# Fitting an antibody to bacterial methionine--tRNA ligase

An arginine on a beta strand, offering positive charge beside a hydrophobic patch, marks this site on bacterial methionine--tRNA ligase. The binder is an antibody Fv. All structures here are computer models, and the effects on binding are predicted from them rather than measured.

Target: MEPLKPEISYEDFEKVDLRAARILAAEPVPKSSKLVKLRIDIGEERTIVAGIAKDYKPEDLVGKSIVIVANLKPTKLMGVESRGMLLATDAVEGLTLIGFDKPPKTGAKVR

Starting Fv: VH: QVQLQQSGADLVRPGASVKLSCTASGFTNKNYLLHWVKQRPEQGLEWIGRIWNDDGESKYAPKFQDKATLTADTSSNTAYLQLSSLTSEDTAVYYCGRGLFKSSWGQGTTLTVSS VL: DIVMTQSQKLMSTSVGDRVSITCKASQIVDDELAWYQQKPGQSPKPLIYLADTRSTGVPDRFTGSGSGTDFTLTINNVQSDDLADYFCLQTFSLPYTFGAGTKLELK

The predicted pose of the binder on its target:
């Protein structure tokens, strides 16, 4: 078991804006074996880029509800602007997206 | 692979309501997003709204929020566009379409509103 | 609402020519722009999505280009079968909006 990171305050956690998002469309990022471009709905539509192509085919992603960090500063990955970050497991045996036990309302706050 | 089959042409009187259908077949995933589009010769193509087939969550263009109601029946893979309080402005061809990036379209349903 | 402007309503051409159809967005739509072909009595047929990617089965003489606000559909070696209306669609922001169309006809 990897050691835990240092303790944080509740105020530190509150800075992170977690939302339920639904994947509207997915396509591979050109010239990348790892990146998928996702169009998502969080109550508004936006684009994120995620390194999940080795674990998920783009066509299988459409309609999935995922958890995202909505308030990360935008960044470019292989020329595509990403406005957020999805949450997934980080494991040697493979990546698994974090989802919901029951269908959430799109854009719902996650805490 | 995905085929979208729309209901047949309809002739209705002003003030009535109508329910147009779009049935998907050949689908390979459990969840898909359907769009509805209105086409009139002089007004072009107008996006009405979209709906998820599984839970019915939908979004509408503001112009159509009080005119159109989108519903879906997961058991029959059929989505519906209901148009209310029909007027001559509702005379059009209505298309359903699947997908946002890649897309496929149904054959269209002609609706005529005439007294 | 994002207005999609196709400034050319009607274009006349000859078989074998190269034609460029333009579409301008009133706001940035990145690459979320599609092109459709529609022949009389038929539903729109997808040609291009994400500005420059051809849909399955579309001949390579159809090419899409542009990003941001200015987009072009180019048809090389025009064939008589290319007589149709051509529409752009932005899918960047709700409500999704179409251009008014460009009709391509032979001289």
């Amino acid at each position: 078991m990897e050691p835990l990171k240092p303790e944080i305050s509740y105020e530190d956690f509150e800075k992170v804006d977690l939302r339920a998002a639904r994947i509207l469309a997915a396509e591979p990022v050109p010239k990348s074996s790892k990146l998928v471009k996702l169009r998502i709905d969080i109550g508004e539509e936006r684009t994120i880029v995620a390194g999940i192509a080795k674990d998920y085919k783009p066509e299988d992603l459409v309609g999935k509800s995922i958890v995202i960090v909505a308030n990360l500063k935008p960044t470019k990955l292989m020329g595509v602007e990403s406005r957020g970050m999805l949450l997934a497991t980080d494991a040697v045996e493979g990546l698994t997206l974090i989802g919901f036990d029951k269908p959430p309302k799109t854009g719902a706050k996650v805490r | 692979q995905v085929q979208l089959q729309q209901s047949g042409a309809d002739l209705v009187r002003p003030g009535a309501s109508v329910k147009l259908s779009c049935t998907a077949s050949g689908f390979t995933n459990k969840n898909y997003l359907l769009h509805w589009v209105k086409q009139r010769p002089e007004q072009g193509l107008e996006w009405i709204g979209r709906i998820w087939n599984d839970d019915g969550e939908s979004k509408y263009a503001p112009k159509f929020q009080d005119k159109a109601t989108l519903t879906a029946d997961t058991s029959s893979n059929t989505a519906y566009l209901q148009l209310s309080s029909l007027t001559s402005e509702d005379t059009a061809v209505y298309y359903c379409g699947r997908g946002l990036f890649k897309s496929s379209w149904g054959q269209g349903t002609t609706l005529t509103v005439s007294s | 609402d994002i207005v999609m402007t196709q400034s050319q309503k009607l274009m006349s051409t000859s078989v074998g020519d190269r034609v460029s159809i333009t579409c301008k967005a009133s706001q940035i739509v990145d690459d979320e722009l599609a092109w459709y072909q529609q022949k009389p009595g038929q539903s729109p047929k997808p040609l291009i999505y994400l500005a420059d990617t051809r849909s399955t089965g579309v001949p390579d003489r159809f090419t899409g280009s542009g990003s941001g606000t200015d987009f072009t559909l180019t048809i090389n070696n025009v064939q008589s079968d290319d007589l149709a209306d051509y529409f752009c669609l932005q899918t960047f922001s709700l409500p999704y909006t179409f251009g008014a169309g460009t009709k391509l006809e032979l001289k």

Numbering runs sequentially along each chain. Binder residues are labelled heavy or light; all others belong to the target.

At the start, heavy CDR-H2 covers Arg22 and Leu24 and reaches the acidic pair Asp41 and Glu45. Heavy CDR-H3 lies along Ala25 to Glu27, while the light chain meets Glu27, Lys37, Arg39 and Glu45. Each round edits the parent, meaning the best design so far.

Round 1. Heavy Arg50Phe + heavy Asp55Glu is modeled here, and it appears to impair binding severely. In the parent, heavy Arg50 forms salt bridges with Asp41 and Glu45, and heavy Asp55 pairs with Arg22. The variant cannot be placed reliably. Phenylalanine cannot balance acids, making it the likelier culprit, though neither edit is isolated.

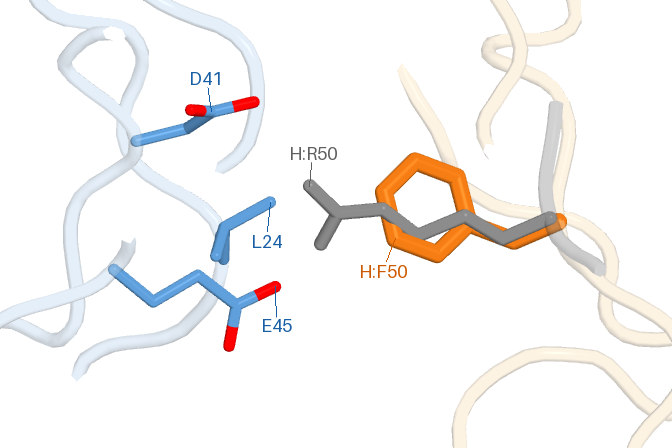
Heavy Arg50Phe, overlaid on the parent's pose near Leu24, Asp41 and Glu45, with the old side chain gray, the new orange and target residues blue. Only one of the repeated predictions is pictured each time, with dashes for its possible hydrogen bonds; only those that persist from model to model count as bonds in the text.

Round 2. Predicted consequence of light Tyr49Phe + light Ser93Gly: greatly weakened binding. Light Tyr49, a framework residue, rests against Glu27, while light Ser93 in CDR-L3 only grazes Arg39. No dependable pose emerges, and these modest contacts do not explain so large a loss.

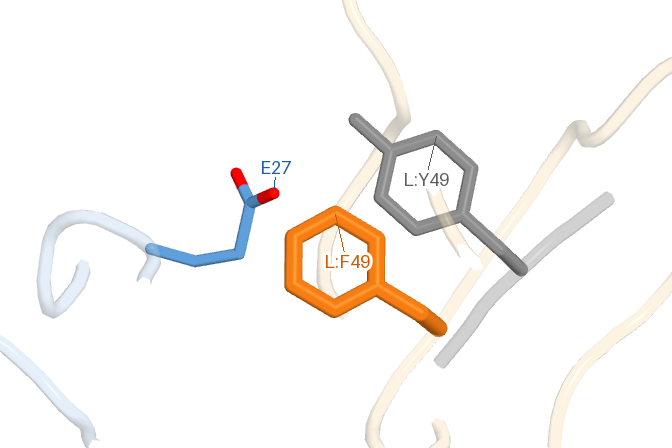
Light Tyr49Phe beside Glu27.

Round 3. The heavy Arg50Lys + light Leu94Tyr variant shows far poorer predicted binding. Both original residues contact Glu45, and the variant's placement is uncertain. Lysine keeps the charge but may not span Asp41 and Glu45 as arginine's broad guanidinium group does; alternatively, tyrosine may crowd the site.

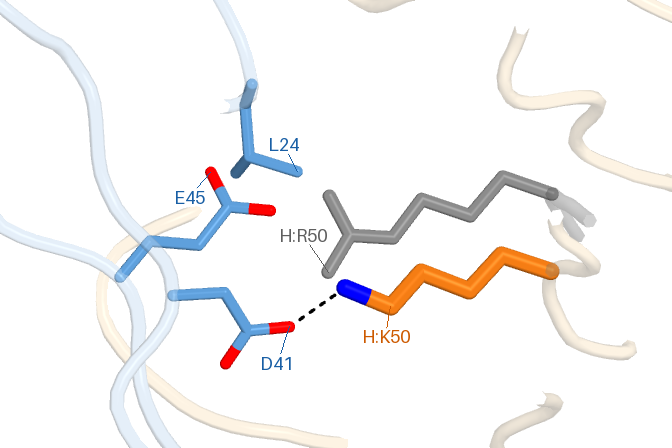
Heavy Arg50Lys near Leu24, Asp41 and Glu45.

Round 4. For heavy Asn31Met + light Phe92Tyr + light Leu94Pro, binding is predicted to improve. In CDR-H1, heavy Met31 settles against Gly63, which asparagine only brushes. Light Tyr92 keeps the backbone hydrogen bond to Arg39 and light Pro94 stays against Glu45, though heavy Phe101 leaves Ala26. Closer packing or a stiffer CDR-L3 could contribute. All three edits enter the parent.

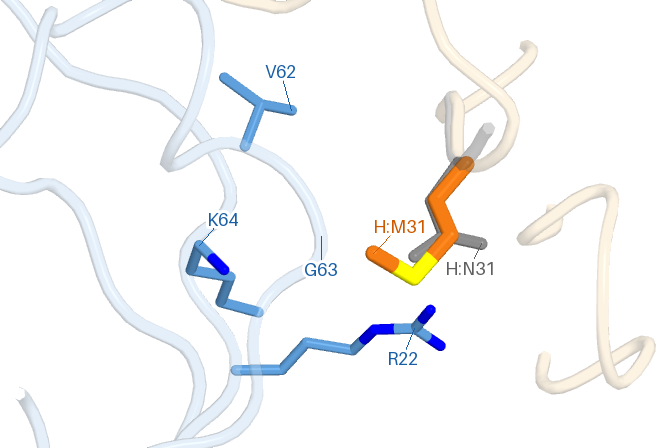
Heavy Asn31Met near Arg22, Val62, Gly63 and Lys64.

Round 5. Modeling heavy Met31Arg + heavy Glu57Lys + light Tyr96Arg suggests badly impaired binding. Heavy Arg31 still touches Gly63 but brings positive charge close to Lys64. Heavy Lys57 loses glutamate's hydrogen bond to Thr106, and light Arg96 gives up tyrosine's hydrogen bond and packing with Glu45. Repulsion and lost contacts plausibly add up.

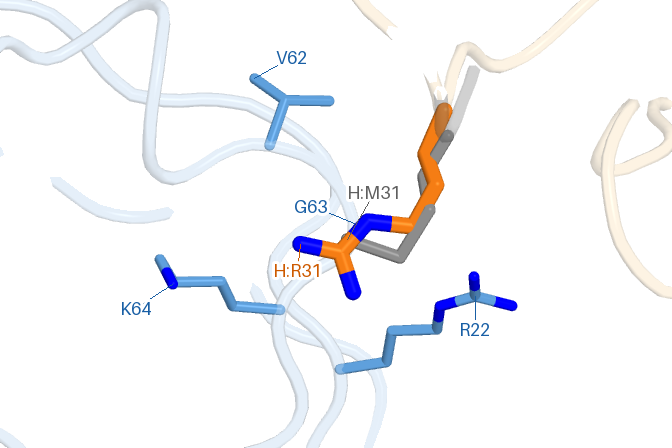
Heavy Met31Arg near Gly63 and Lys64.

Round 6. Expected consequence of heavy Phe101Arg + light Thr53Asp: strengthened binding. Heavy Phe101 lies against Ala25, Glu27 and Arg39; arginine keeps the Ala25 contact and makes a salt bridge with Glu27. Light position 53 has no stable contact before or after, and light Glu32 loses a bridge to Lys37. The new charge pair is the likeliest benefit, although it is not tested alone. Both edits carry forward.

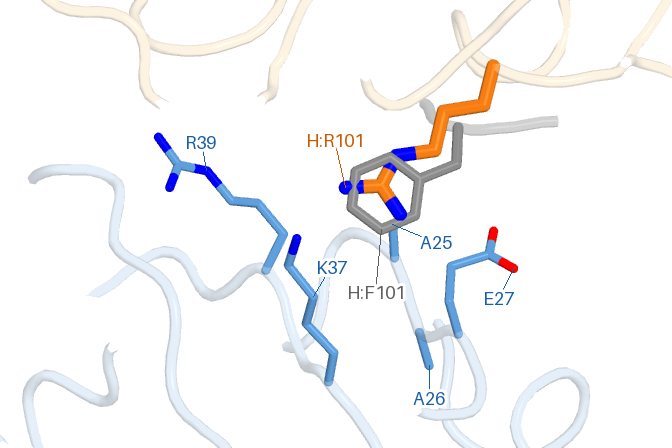
Heavy Phe101Arg near Ala25, Glu27, Lys37 and Arg39.

Round 7. The light Asp31Tyr + light Tyr49Ile variant shows much poorer computed binding. It removes the CDR-L1 acid that pairs with Lys37 and the ring that rests on Glu27. Either loss could matter, but there is no trustworthy pose to inspect.

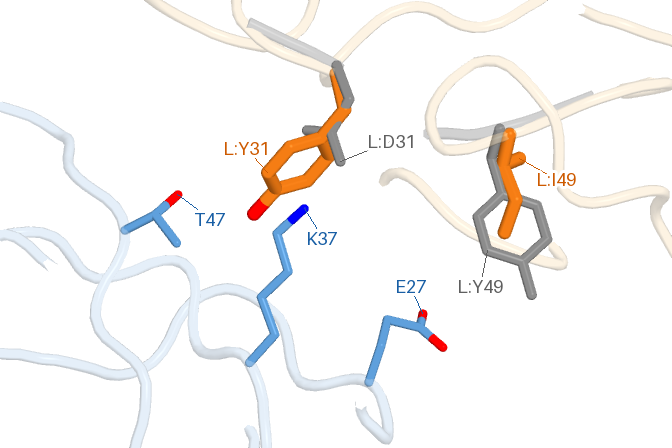
Light Asp31Tyr + light Tyr49Ile, overlaid on the parent's pose near Glu27, Lys37 and Thr47.

Round 8. For heavy Trp52Phe, binding is expected to improve. The smaller CDR-H2 ring gives up Val62 but keeps Arg22, Leu24 and Gly63. Meanwhile heavy Leu33 reaches Leu24 and heavy Arg101 presses against Glu27, suggesting that less bulk lets the surrounding residues settle closer. This edit earns the credit alone and joins the parent.

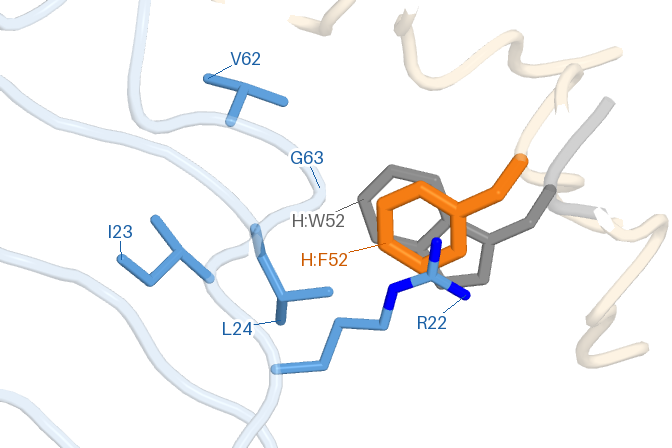
Heavy Trp52Phe among Arg22, Leu24, Val62 and Gly63.

Round 9. Heavy Arg101His, once modeled, appears to leave binding largely unaffected. Histidine keeps Ala25 and replaces the Glu27 salt bridge with a hydrogen bond. Other contacts also go, including heavy Lys102's bridge to Glu27, but heavy Leu100 gains packing against Ala25 and Arg39, perhaps compensating. The parent stays.

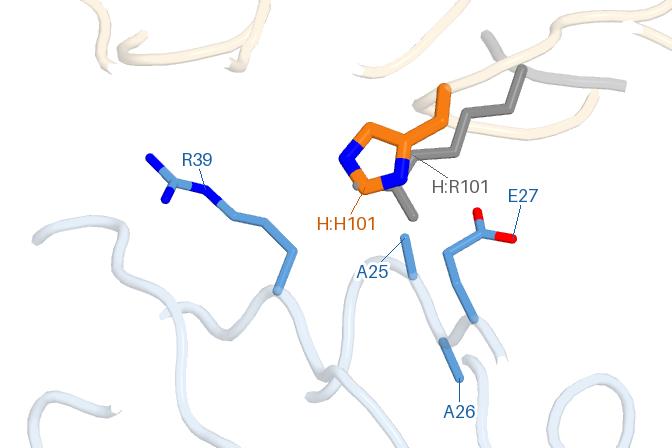
Heavy Arg101His near Ala25, Ala26, Glu27 and Arg39.

Round 10. Predicted consequence of heavy Asp54Ser + heavy Arg101His + light Pro94Leu: roughly preserved binding. Heavy Ser54 and heavy His101 trade salt bridges for hydrogen bonds, to Arg22 and Glu27 respectively, and light Leu94 touches Glu45 as proline does. Neutral polar partners seem adequate for these charges, but the edits are not kept.

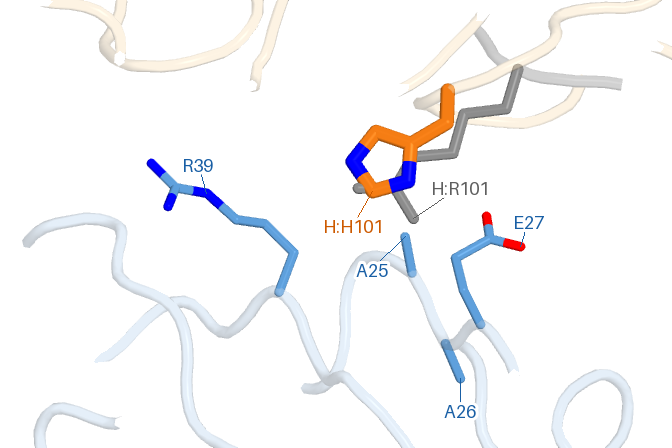
Heavy Arg101His beside Ala25, Glu27 and Arg39.

Round 11. The heavy Asp54Ser + light Thr91Ser variant shows essentially unchanged predicted binding. Heavy Ser54 again hydrogen-bonds to Arg22, perhaps sufficing because heavy Asp55 and heavy Glu57 still supply negative charge. Light position 91 only skims Arg39 and Glu45 with either side chain. The parent is retained.

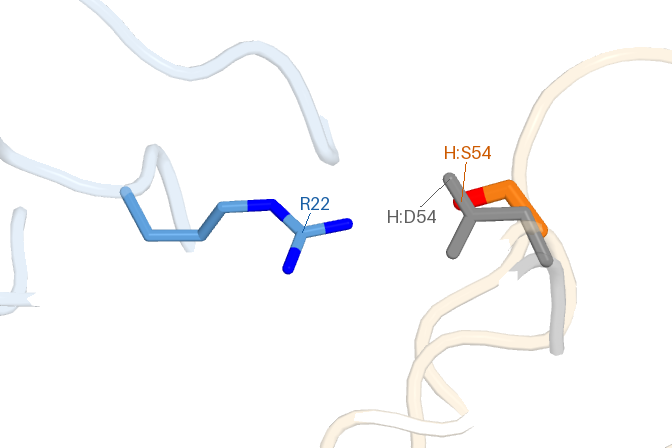
Heavy Asp54Ser beside Arg22.

Round 12. For heavy Asn29Asp, modeled binding persists almost unchanged. Asparagine's faint contact with Glu59 and Asp60 disappears, as does the packing of heavy Met31 against Gly63. This edge of CDR-H1 seems to contribute little, and the edit is dropped.

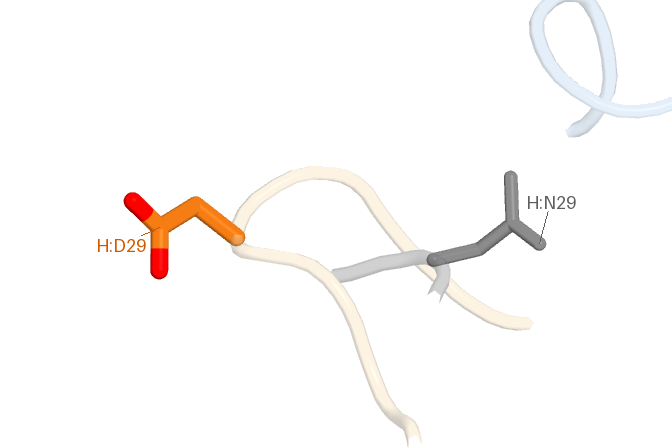
Heavy Asn29Asp, with the parent overlaid on the new pose and no target residue close enough to draw.

Round 13. The edit modeled here is light Leu50Glu, and it appears to impair binding. Leucine in CDR-L2 rests on Glu27, whereas glutamate forms a salt bridge with Lys37. However, heavy Arg101 loses Glu27 and light Glu32 loses its bridge to Arg39. An extra acid probably disturbs the surrounding charge network, costing more than its own bridge returns.

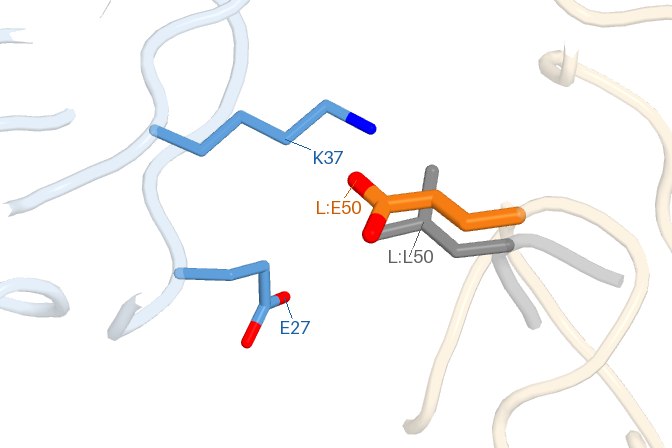
Light Leu50Glu near Glu27 and Lys37.

Round 14. Computed consequence of heavy Phe52Ile + heavy Arg101Gly + light Tyr96Gln: sharply weakened binding. Heavy Ile52 misses Leu24, heavy Gly101 has no side chain for Ala25 or Glu27, and light Gln96 scarcely reaches Glu45. The bridges from heavy Arg50 to Glu45 and heavy Asp54 to Arg22 also break. The damage is too widespread to assign to one edit.

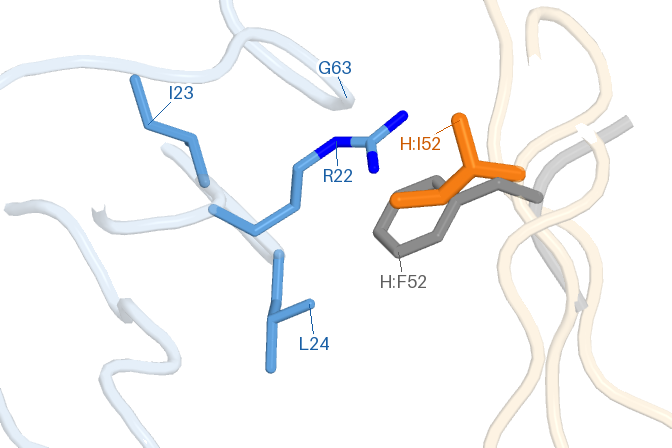
Heavy Phe52Ile near Arg22, Ile23, Leu24 and Gly63.

Round 15. The heavy Asn53Pro + heavy Glu57Leu variant shows about the same predicted binding. Heavy position 53 makes no lasting contact either way. Heavy Leu57 gives up the Arg22 bridge and Thr106 hydrogen bond but removes a negative charge near Asp41, while heavy Tyr32 gains Asp60 and Val62. These effects may cancel, and the parent stands.

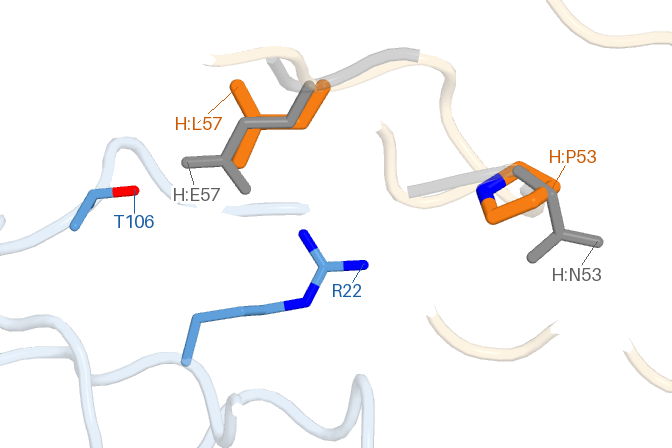
Heavy Asn53Pro + heavy Glu57Leu, shown with Arg22 and Thr106.

Round 16. For light Asp31Tyr + light Leu50His + light Tyr92Gln, binding is expected to deteriorate greatly. Light Tyr31 loses the Lys37 bridge. Light His50 touches Lys37 as well as Glu27, and light Gln92 adds a hydrogen bond to Arg39, yet heavy Arg101 and heavy Lys102 both lose their bridges to Glu27. As in round 13, broken charge pairs seem to outweigh new contacts.

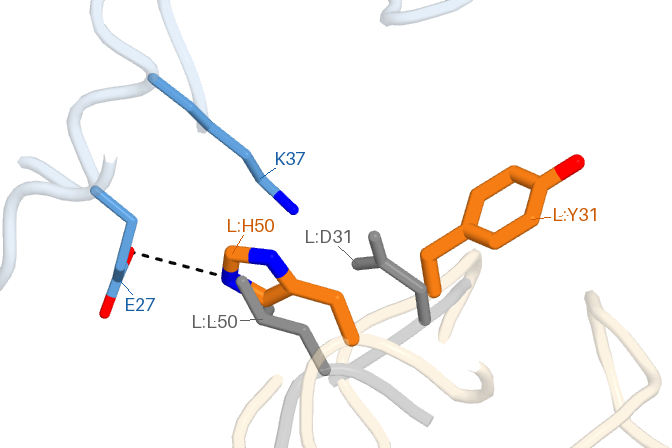
Light Asp31Tyr + light Leu50His near Glu27 and Lys37.

Round 17. In the model, light Pro94Ile appears to leave binding much as it is. Isoleucine lies against Glu45 just as proline and leucine do, suggesting that proline's rigidity is not essential. The edit is not adopted.

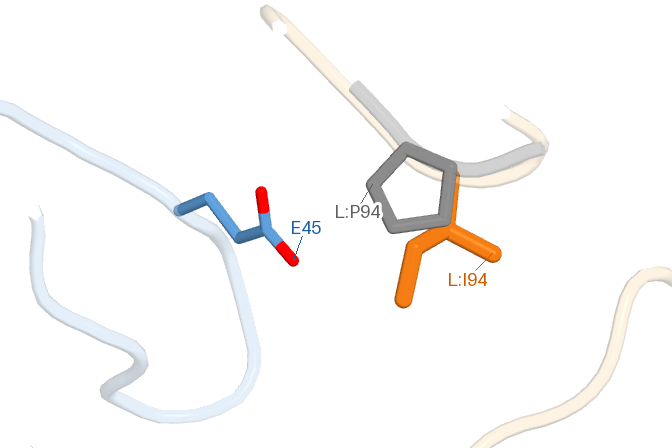
Light Pro94Ile beside Glu45.

The best design is the parent from round 8, predicted to bind far better than the start. It carries heavy Asn31Met + heavy Trp52Phe + heavy Phe101Arg + light Thr53Asp + light Phe92Tyr + light Leu94Pro.

Final Fv: VH: QVQLQQSGADLVRPGASVKLSCTASGFTNKMYLLHWVKQRPEQGLEWIGRIFNDDGESKYAPKFQDKATLTADTSSNTAYLQLSSLTSEDTAVYYCGRGLRKSSWGQGTTLTVSS VL: DIVMTQSQKLMSTSVGDRVSITCKASQIVDDELAWYQQKPGQSPKPLIYLADDRSTGVPDRFTGSGSGTDFTLTINNVQSDDLADYFCLQTYSPPYTFGAGTKLELK

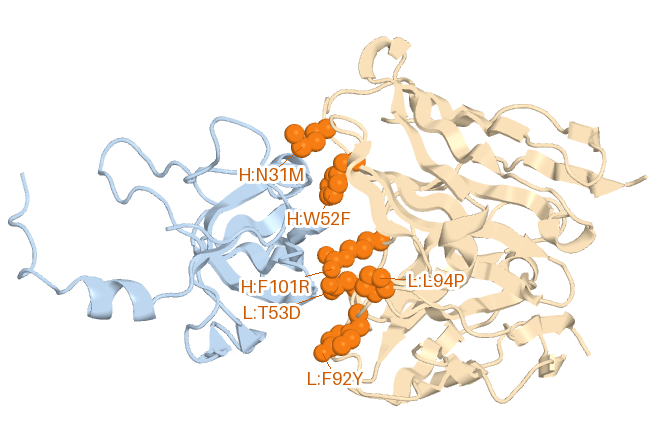
The final complex, with the target pale blue, the binder pale orange and side chains that differ from the start as orange spheres.

The predictions favor matched charges around a compact aromatic contact. Phenylalanine suits heavy 52, against Arg22, Leu24 and Gly63, with nearby CDR-H2 acids answering Arg22. Heavy Arg50 and light Tyr96 appear to hold the acidic patch at Asp41 and Glu45, and light Asp31 and light Glu32 pair with Lys37 and Arg39, though none is tested alone. At Glu27, the models prefer arginine or histidine at heavy 101, supported by heavy Lys102, light Tyr49 and light Leu50.

There is latitude at heavy 29, 53 and 54, and light 94 accepts proline, leucine or isoleucine. The predictions argue against an acid at light 50 and, less directly, against positive charge beside Lys64 or removing the partners of Lys37 and Glu45. They favor new contacts that leave the wider charge network largely intact.